# Reading a Minibinder Interface on dTDP-4-dehydrorhamnose 3,5-epimerase

The target was an archaeal dTDP-4-dehydrorhamnose 3,5-epimerase, an enzyme of the pathway that makes activated L-rhamnose. The sequence used may be one domain of it.

Target sequence: MTAQDLEVKDLPLEGAFIIKPKEFYDERGAFFKLYNREILKSRNVEPFFAEDYISISKKGVIRGLHYQVDPFAQAKLVRCNRGEVFDVLVDLRKSSRTFGKWTSLVLSEENKLSVYVPRGFAHGFLSMVDESVVSYKADNDYSTPHERTLIWNDRTLNINWPKTEKYLLSKKDQAGASFAQADKFE

The binder was a helical minibinder of 67 residues.

Starting design: MLNFEEFLAYLKRKFAAAESEEEILDLYVEIVYQINANRDNPDFTSDHMQANFQAYRDALRRLKAKR

Here is the predicted structure of the unmutated complex.
């Protein structure tokens, strides 16, 4: 399989991008490649993931916005294996041309997209259906003293989460720091 | 884009004209950018983002149904 079976498109946040697999169908169903290490190598990123995670979320759940600070900063490759999420990235790198900007995309079973979230970003999502299964590949270990939460409804960022009947968050995610107070990356 | 009904008409027109999954993705992301760029404008709300999300979802399903 070559890079031709994976389409890469930059997001409007510096260093973030999506991967769209080419889908192959036959009478048994579908086959598609999700990732190839050359995608990261061609962008001068070490093609290494230390940990894989899955979350399963009810409709209306927000998870995030999460990141870890150095030396446990994490890049992530994120996809929605089942269901549908409104996925959000926030650039926390003060030297970036897109510092303090956010964007979103739809990750779903149907579109099969993956998003690469560089180190220095906060990440989260809203589950749009019941249930959404989101998988993550992280390039560094989880570290409790280094984890940070950026508050989901920060007034400066003013993320326009799609309207739902209610939003459900963990206590930790409800207690996230404002953008002004959150730890940044240099 | 001041009126929500005008925004909905705009979305319907733009997403209906899109002919590929790449086009609807580009359109979705561009509209997210426009909403973010207008975050201090009181006329831009969660309703606008919900509408963008729904328009993308509907367009994706239309394109997949043509397979």
């Amino acid at each position: 399989m070559t890079a031709q079976d994976l389409e890469v498109k930059d997001l409007p946040l510096e260093g973030a991008f999506i991967i769209k697999p080419k889908e192959f169908y036959d009478e048994r169903g579908a086959f598609f490649k999700l990732y190839n290490r050359e995608i990261l190598k061609s962008r001068n990123v070490e093609p290494f993931f230390a940990e894989d995670y899955i979350s399963i979320s009810k409709k209306g759940v927000i998870r995030g916005l999460h990141y870890q600070v150095d030396p446990f900063a994490q890049a992530k490759l994120v996809r929605c294996n089942r269901g549908e999420v409104f996925d959000v990235l926030v650039d926390l790198r003060k030297s970036s041309r897109t510092f303090g900007k956010w964007t979103s995309l739809v990750l779903s079973e149907e579109n099969k997209l993956s998003v690469y979230v560089p180190r220095g970003f906060a990440h989260g999502f809203l589950s749009m259906v019941d249930e959404s299964v989101v998988s993550y590949k992280a390039d560094n270990d989880y570290s409790t003293p280094h984890e940070r939460t950026l508050i989901w409804n920060d007034r400066t960022l003013n993320i326009n989460w799609p309207k739902t009947e209610k939003y459900l968050l963990s206590k930790k995610d409800q207690a996230g720091a404002s953008f002004a107070q959150a730890d940044k990356f240099e | 884009m001041l009126n929500f009904e005008e925004f909905l008409a705009y979305l319907k027109r733009k997403f209906a004209a899109a002919e590929s999954e790449e086009e609807i993705l580009d359109l979705y992301v561009e509209i997210v950018y426009q909403i973010n760029a207008n975050r201090d404008n009181p006329d831009f709300t969660s309703d606008h983002m919900q509408a963008n999300f729904q328009a993308y979802r509907d367009a994706l399903r239309r394109l997949k149904a043509k397979r």

The structures were computer models, and each verdict on binding was likewise a calculation, not a laboratory measurement. Whether any of these proteins really binds is unknown.

The target site combined strands and loops. Greasy and aromatic residues (L11, P12, I18, F86, W102, L105, V106, L113) lay among charged ones: lysines K9, K20, K101, K112 and K163, and acids E7, E23, E84 and E110. Helix 2 of the binder lay near K9, K20, P12 and the strand from W102 to V106. Helix 3 faced F86, V106, N111 and N160, and its far end led to a loop near E23 and Y25. Each mutant below was compared with the best design so far.

## 1. E22→Y/V32→Y

Both substitutions were in helix 2 of the binder. E22 made only slight contact with the target's K9, while V32 packed against T103.

The pair was predicted to be strongly deleterious, so the starting design remained the best design so far. The model gave no trustworthy placement for either tyrosine, so no new contacts can be read. A likely reason is size: tyrosine is much bulkier than valine, and position 32 faced the target directly.

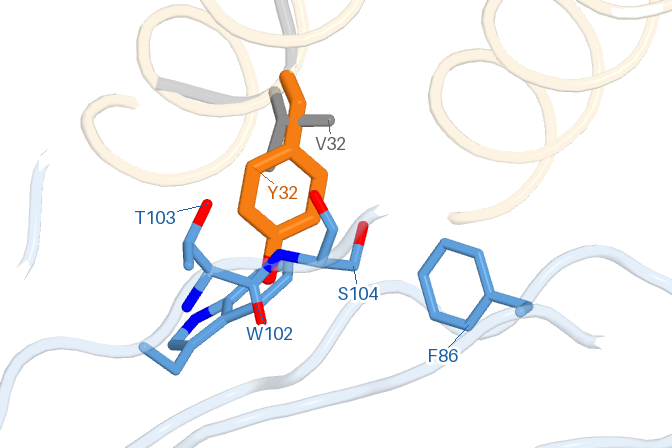
Close-up of V32→Y, with the old side chain in gray, the new one in orange and target residues F86, W102, T103 and S104 in blue; the variant is laid onto the earlier design's pose. Throughout, dashed lines are the polar contacts of just the one model drawn; a bond that most other predictions lack is treated as absent in the text.

## 2. D26→E/M49→Q

D26, in helix 2, formed a salt bridge with the target's K9. M49, in helix 3, packed against F86, W102, N160 and P162.

Predicted affinity was lower, and the starting design was kept. E26 still paired with K9, but Q49 had no lasting contact with the target. The binder also shifted in its pose, and E21 lost its salt bridge with K20. The loss probably owed something to swapping a greasy side chain for a polar one beside F86 and W102, though the two substitutions were not separated.

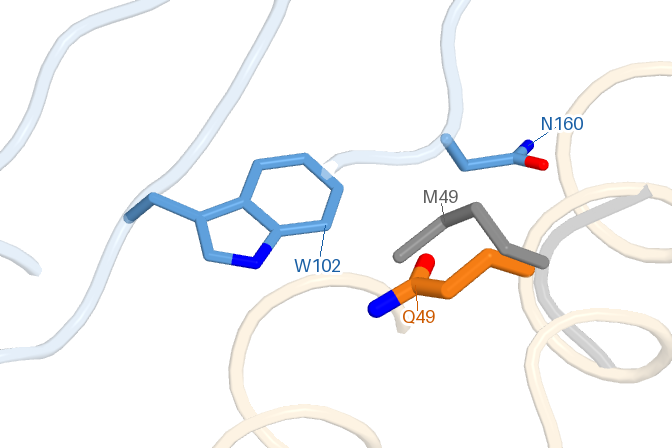
Close-up of M49→Q, with target residues W102 and N160 and the old binder laid onto the new pose.

## 3. K64→H/R67→L

K64, near the end of helix 3, formed a salt bridge with the target's E23 and an H-bond to the backbone of E110, but it also sat near the like-charged K20 and K112. R67, in the final loop, formed a salt bridge with E23 and both H-bonded to and packed on Y25.

The predicted effect was positive, and this mutant became the best design so far, with both substitutions carried forward. H64 only grazed E110, and L67 had no lasting contact. Elsewhere, L25 now packed on E7 and K9, while Y28 lost its H-bond to S104. Less positive charge near K20 and K112 may have helped, but the local contacts alone do not account for the gain.

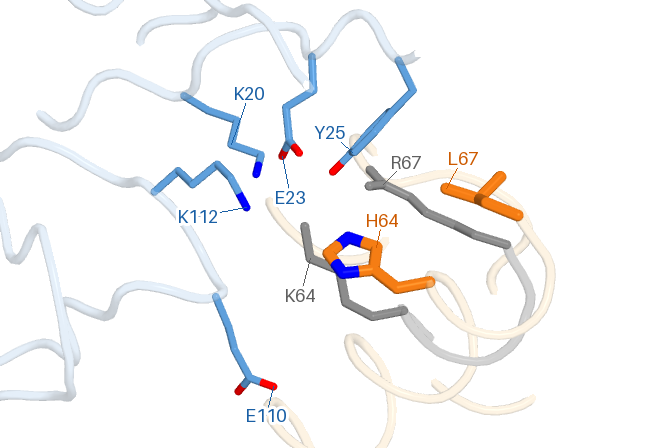
Close-up of K64→H and R67→L, with target residues K20, E23, Y25, E110 and K112.

## 4. N36→S/R39→F

In helix 2, N36 packed on the target's P12 and H-bonded to the backbone of W102. In the loop that follows, R39 packed on K101 and W102, despite sharing K101's positive charge.

The pair was predicted to be neutral and was not adopted. S36 kept its packing on P12 but lost the H-bond. F39 still packed on K101 and W102, now without the like charge. One plausible reading is that these changes offset each other.

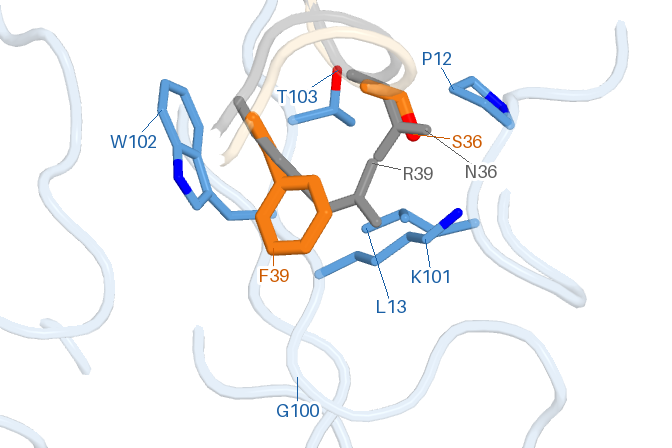
Close-up of N36→S and R39→F, with target residues P12, L13, G100, K101, W102 and T103.

## 5. D26→V/Y56→F

D26 paired with the target's K9 but also lay near the like-charged E7. Y56, in helix 3, packed on N111 and H-bonded to it.

Predicted affinity was lower, so the best design so far did not change. V26 made only a faint contact with K9. F56 still packed on N111 but could not H-bond, having no hydroxyl group. Both substitutions removed polar partnerships, a likely source of the loss that cannot be divided between them. E21 also lost its salt bridge with K20.

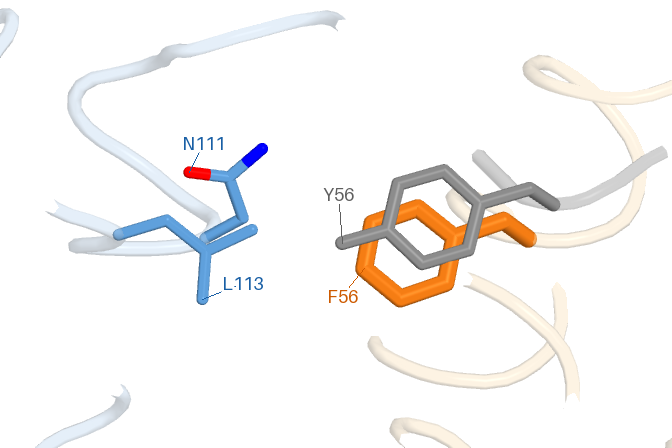
Close-up of Y56→F, with target residues N111 and L113.

## 6. L25→A/R39→K

L25, in helix 2, packed on the target's E7, K9 and K20. R39 packed on K101 and W102 and sat near the charge of K101.

This mutant was predicted to be much weaker, and it was set aside. K39 reproduced the arginine's contacts, whereas A25 packed only on K9. V32 also lost its contacts with T103 and L105. The smaller alanine probably left less surface to pack against the target, although the pair does not prove which substitution was responsible.

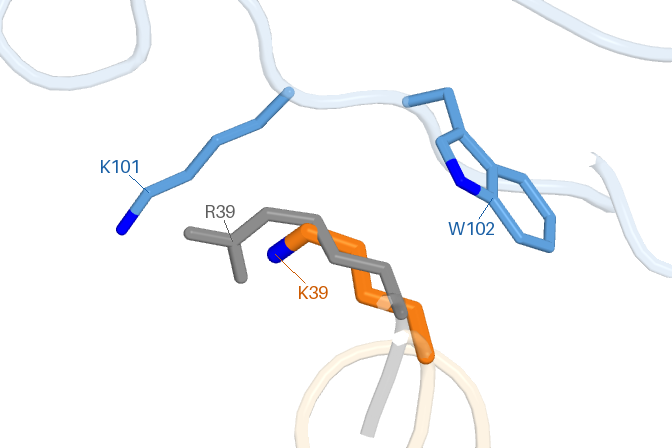
Close-up of R39→K, with target residues K101 and W102.

## 7. L25→A/F53→H

L25 again started from its packing on E7, K9 and K20. F53, in helix 3, packed on the target's L105 and V106.

The predicted effect was strongly negative, leaving the best design so far in place. A25 packed only on K20. H53 packed on V106 and S108 and H-bonded to S108, but lost L105. The pose shifted, and the salt bridges from E21 to K20 and from D26 to K9 disappeared. Both substitutions reduced greasy surface, which likely hurt more than the new H-bond helped.

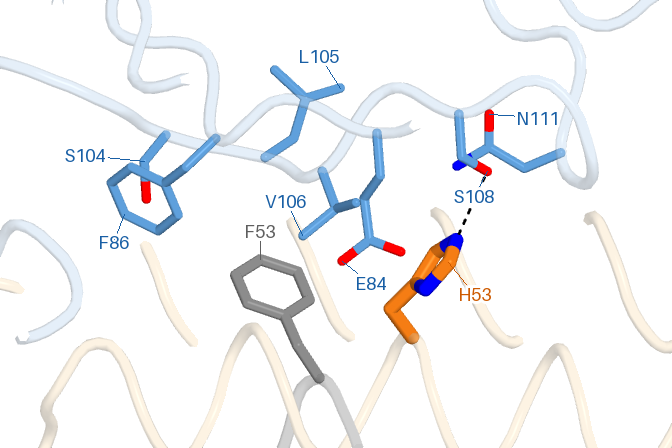
Close-up of F53→H, with target residues E84, F86, S104, L105, V106, S108 and N111.

## 8. E22→W/L25→I

E22 packed on the target's E7, an uncomfortable neighbor of the same charge. L25 packed on E7, K9 and K20.

The pair was predicted to be deleterious and was not carried forward. W22 H-bonded to E7 and packed on E7, K9, I18 and K20. I25 touched K20 and L113 but no longer E7 or K9, and Y28 lost its H-bond to the backbone of V106. The tryptophan's broad contacts looked favorable, so the contacts do not clearly explain the lower prediction.

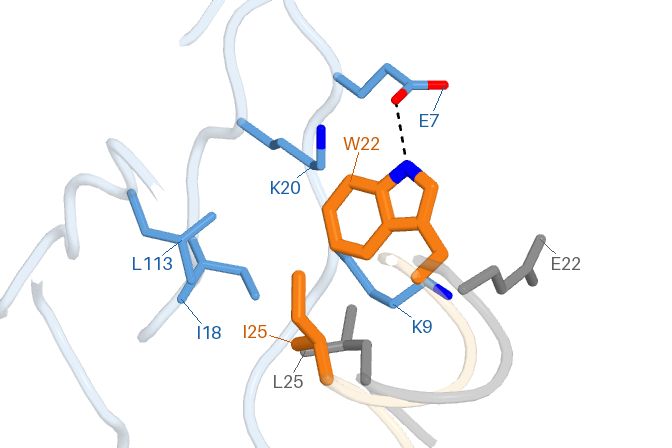
Close-up of E22→W and L25→I, with target residues E7, K9, I18, K20 and L113 and the old binder laid onto the new pose.

## 9. L25→Y/N36→W

Both positions were in helix 2. L25 packed on E7, K9 and K20; N36 packed on P12 and H-bonded to the backbone of W102.

Predicted affinity was essentially unchanged, and the best design so far stayed as it was. Y25 packed on E7, K20 and L113. W36 reached P12, L13, T98, K101 and W102, but gave up the H-bond. Large aromatic side chains were evidently accommodated here in the model, yet their wider packing brought no predicted gain, perhaps because other contacts were lost, including V32 on P12.

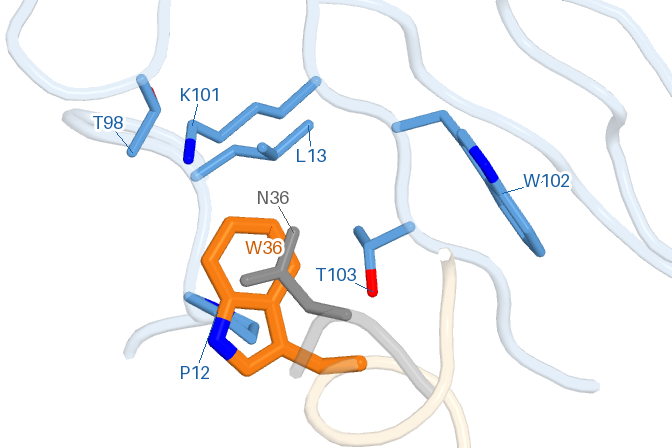
Close-up of N36→W, with target residues P12, L13, T98, K101, W102 and T103.

## 10. R39→Y/R57→Q

R39 packed on the target's K101 and W102. R57, in helix 3, formed a salt bridge with E84.

Predicted affinity was much lower, and the mutant was dropped. Y39 kept the packing and added an H-bond to the backbone of W102. Q57 H-bonded to S108 instead of pairing with E84. Glutamine is uncharged and cannot form a salt bridge, so the lost charge pairing is a reasonable suspect. V32 also lost its contacts with T103, and the pair leaves the blame unresolved.

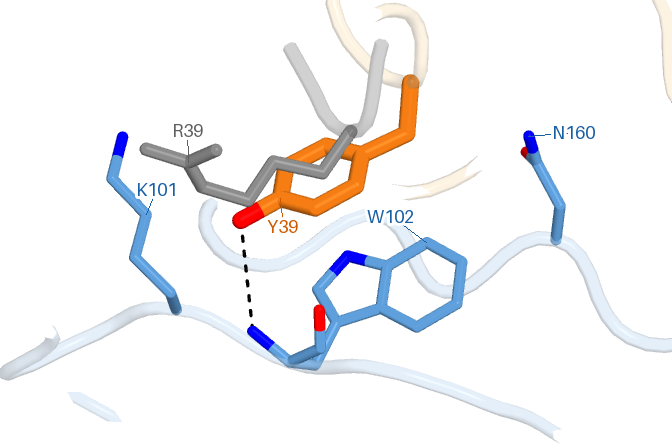
Close-up of R39→Y, with target residues K101, W102 and N160.

## 11. Y33→R/I35→Y

Both residues were in helix 2. Y33 H-bonded to the backbones of the target's D10 and L11 and packed on L11 and P12. I35 packed on W102.

The predicted effect was strongly negative, so the best design so far was retained. Neither new side chain had a reliable modeled position, and its contacts cannot be described. Replacing an aromatic ring with a charged chain beside L11 and P12 was probably unfavorable, but the share due to I35→Y is unknown.

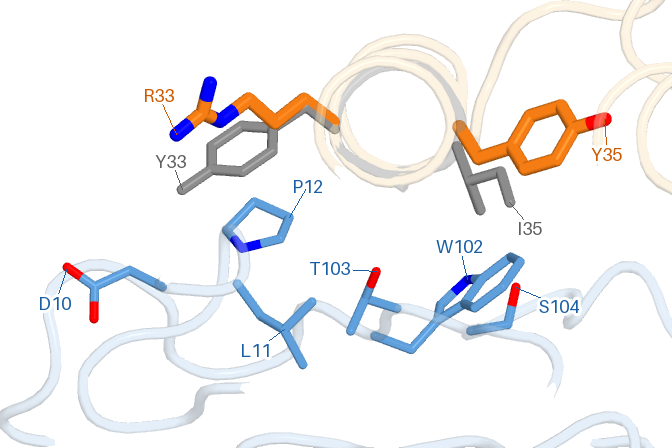
Close-up of Y33→R and I35→Y, with target residues D10, L11, P12, W102, T103 and S104.

## 12. D26→W/Y56→N

D26 formed its salt bridge with K9, near E7. Y56 packed on and H-bonded to N111.

This pair was predicted to be highly deleterious and went no further. Neither W26 nor N56 held a lasting contact with the target. V32 lost T103, and N36 lost its H-bond to the backbone of W102. Tryptophan could not replace the negative charge that paired with K9, a likely part of the loss, alongside the missing tyrosine.

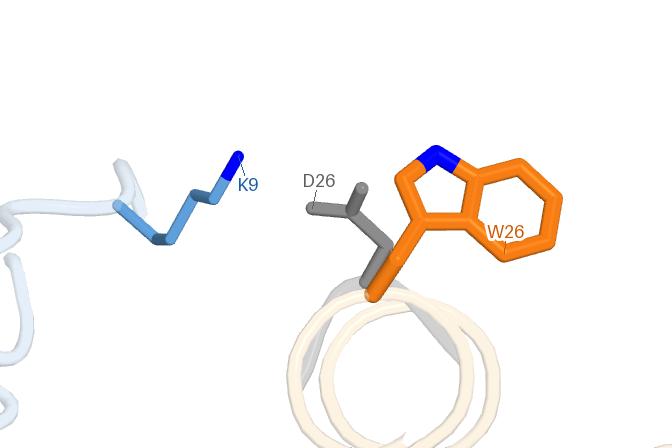
Close-up of D26→W, with target residue K9.

## 13. E21→R/R39→Y

E21, in helix 2, formed a salt bridge with the target's K20, although E23 was a like-charged neighbor. R39 packed on K101 and W102.

Predicted affinity fell sharply, and the best design so far remained unchanged. R21 merely skimmed E23, while Y39 preserved the packing on K101 and W102. Arginine has the same charge as K20, so an attraction was probably exchanged for a repulsion. Even so, the two substitutions came together, and V32 again lost T103.

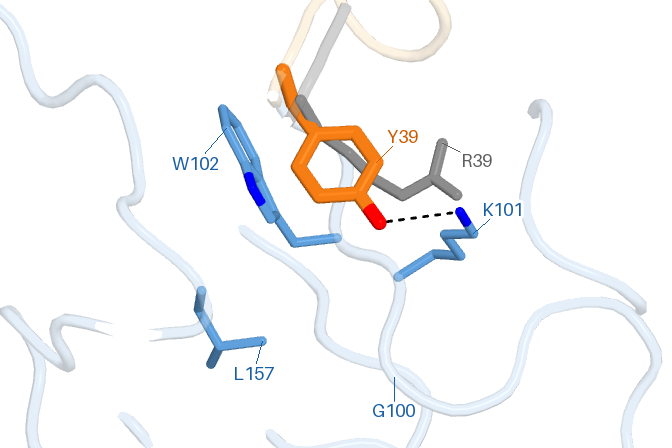
Close-up of R39→Y, with target residues G100, K101, W102 and L157.

## 14. V29→P/Y33→G

V29, in helix 2, packed on the target's K9. Y33 H-bonded to the backbones of D10 and L11 and packed on L11 and P12.

The mutant was predicted to be far weaker and was rejected. The model placed neither new residue reliably. Proline and glycine both tend to destabilize helices, so helix 2 itself may have suffered, in addition to the loss of the tyrosine side chain.

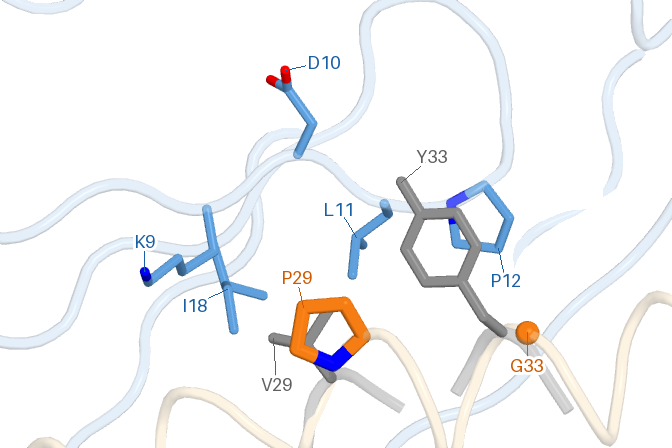
Close-up of V29→P and Y33→G, with target residues K9, D10, L11, P12 and I18; the variant is laid onto the earlier design's pose.

## 15. V29→A/R39→D

V29 packed on K9. R39 packed on K101 and W102, with its charge near that of K101.

The predicted effect was neutral, and neither substitution was kept. A29 had no lasting contact. D39 still packed on K101 and W102, formed a salt bridge with K101, and H-bonded with W102 through both its backbone and its side chain. The opposite charge suited K101, but it may only have balanced the valine's lost packing.

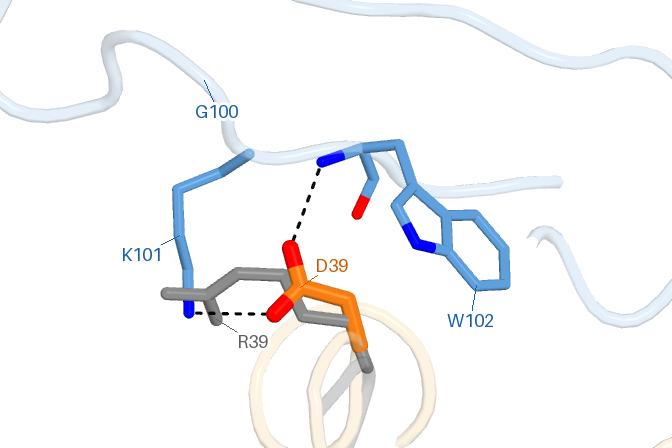
Close-up of R39→D, with target residues G100, K101 and W102.

## 16. Q34→Y/L67→R

Q34, in helix 2, had no lasting contact with the target, and neither did L67 in the final loop.

Predicted affinity was higher, and this mutant became the best design so far. Y34 still did not touch the target. R67 formed a salt bridge with E23, packed on Y25 and H-bonded to it, though it also lay near the like-charged K112. H64 gained an H-bond to E110, while V32 lost its contacts with T103. The recovered charge pairing with E23 is a plausible contributor; any effect of Y34 would have been indirect.

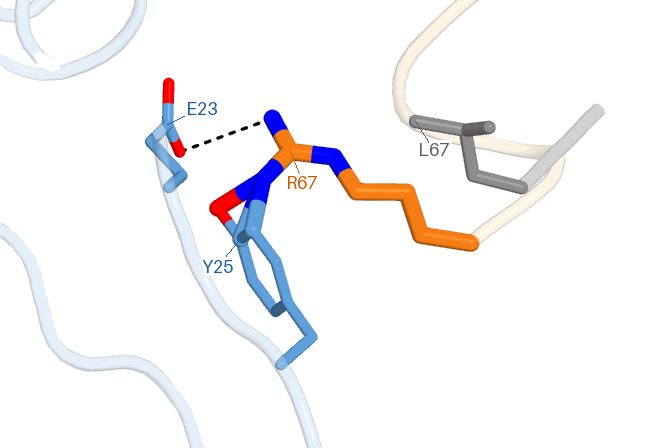
Close-up of L67→R, with target residues E23 and Y25.

## The final design

This last mutant was the best overall, with predicted affinity far above that of the starting design. It differed from the start only by Q34→Y and K64→H, since position 67 was arginine once more.

Final design: MLNFEEFLAYLKRKFAAAESEEEILDLYVEIVYYINANRDNPDFTSDHMQANFQAYRDALRRLHAKR

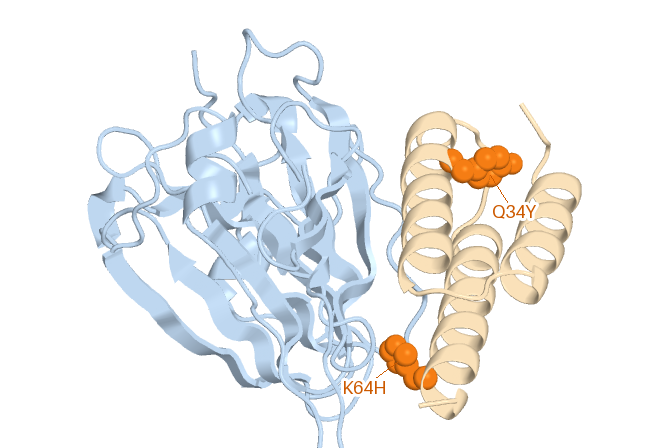
The whole final complex, with the target in pale blue, the binder in pale orange and the side chains that differ from the start as orange spheres.

## What this target wants from a binder

The predictions favored a helix 2 that matched charge with charge. An acid at 21 suited K20, and one at 26 suited K9. Every change at 26 came in a weaker pair, even glutamate, which kept the salt bridge, so aspartate was the safest choice there. At 25 they favored bulk: both pairs with alanine fell far, the one with isoleucine fell less, and the one with tyrosine was neutral. Tyrosine at 33 suited the D10 to P12 stretch, and both pairs that replaced it failed badly.

Some positions were forgiving. N36 was replaced by serine or tryptophan, and R39 by phenylalanine or aspartate, in pairs that were neutral. Lysine or tyrosine at 39 appeared only in much weaker pairs, where the partner substitution was also suspect. V29 tolerated alanine, but proline there belonged to a failed pair.

Along helix 3, the predictions favored greasy side chains at 49 and 53 against F86, L105 and V106, a tyrosine at 56 for N111, and a positive charge at 57 for E84. Each was changed only alongside another residue, so these lessons are provisional.

Position 64 favored histidine over lysine, though that swap was tested only together with R67→L. Arginine at 67 had clear partners in E23 and Y25, yet both its removal and its return accompanied gains, so its own value remains unsettled.

The things to avoid were positive charge facing K20, lost bulk at 25, helix breakers in helix 2, and the assumption that more contacts must mean stronger predicted binding.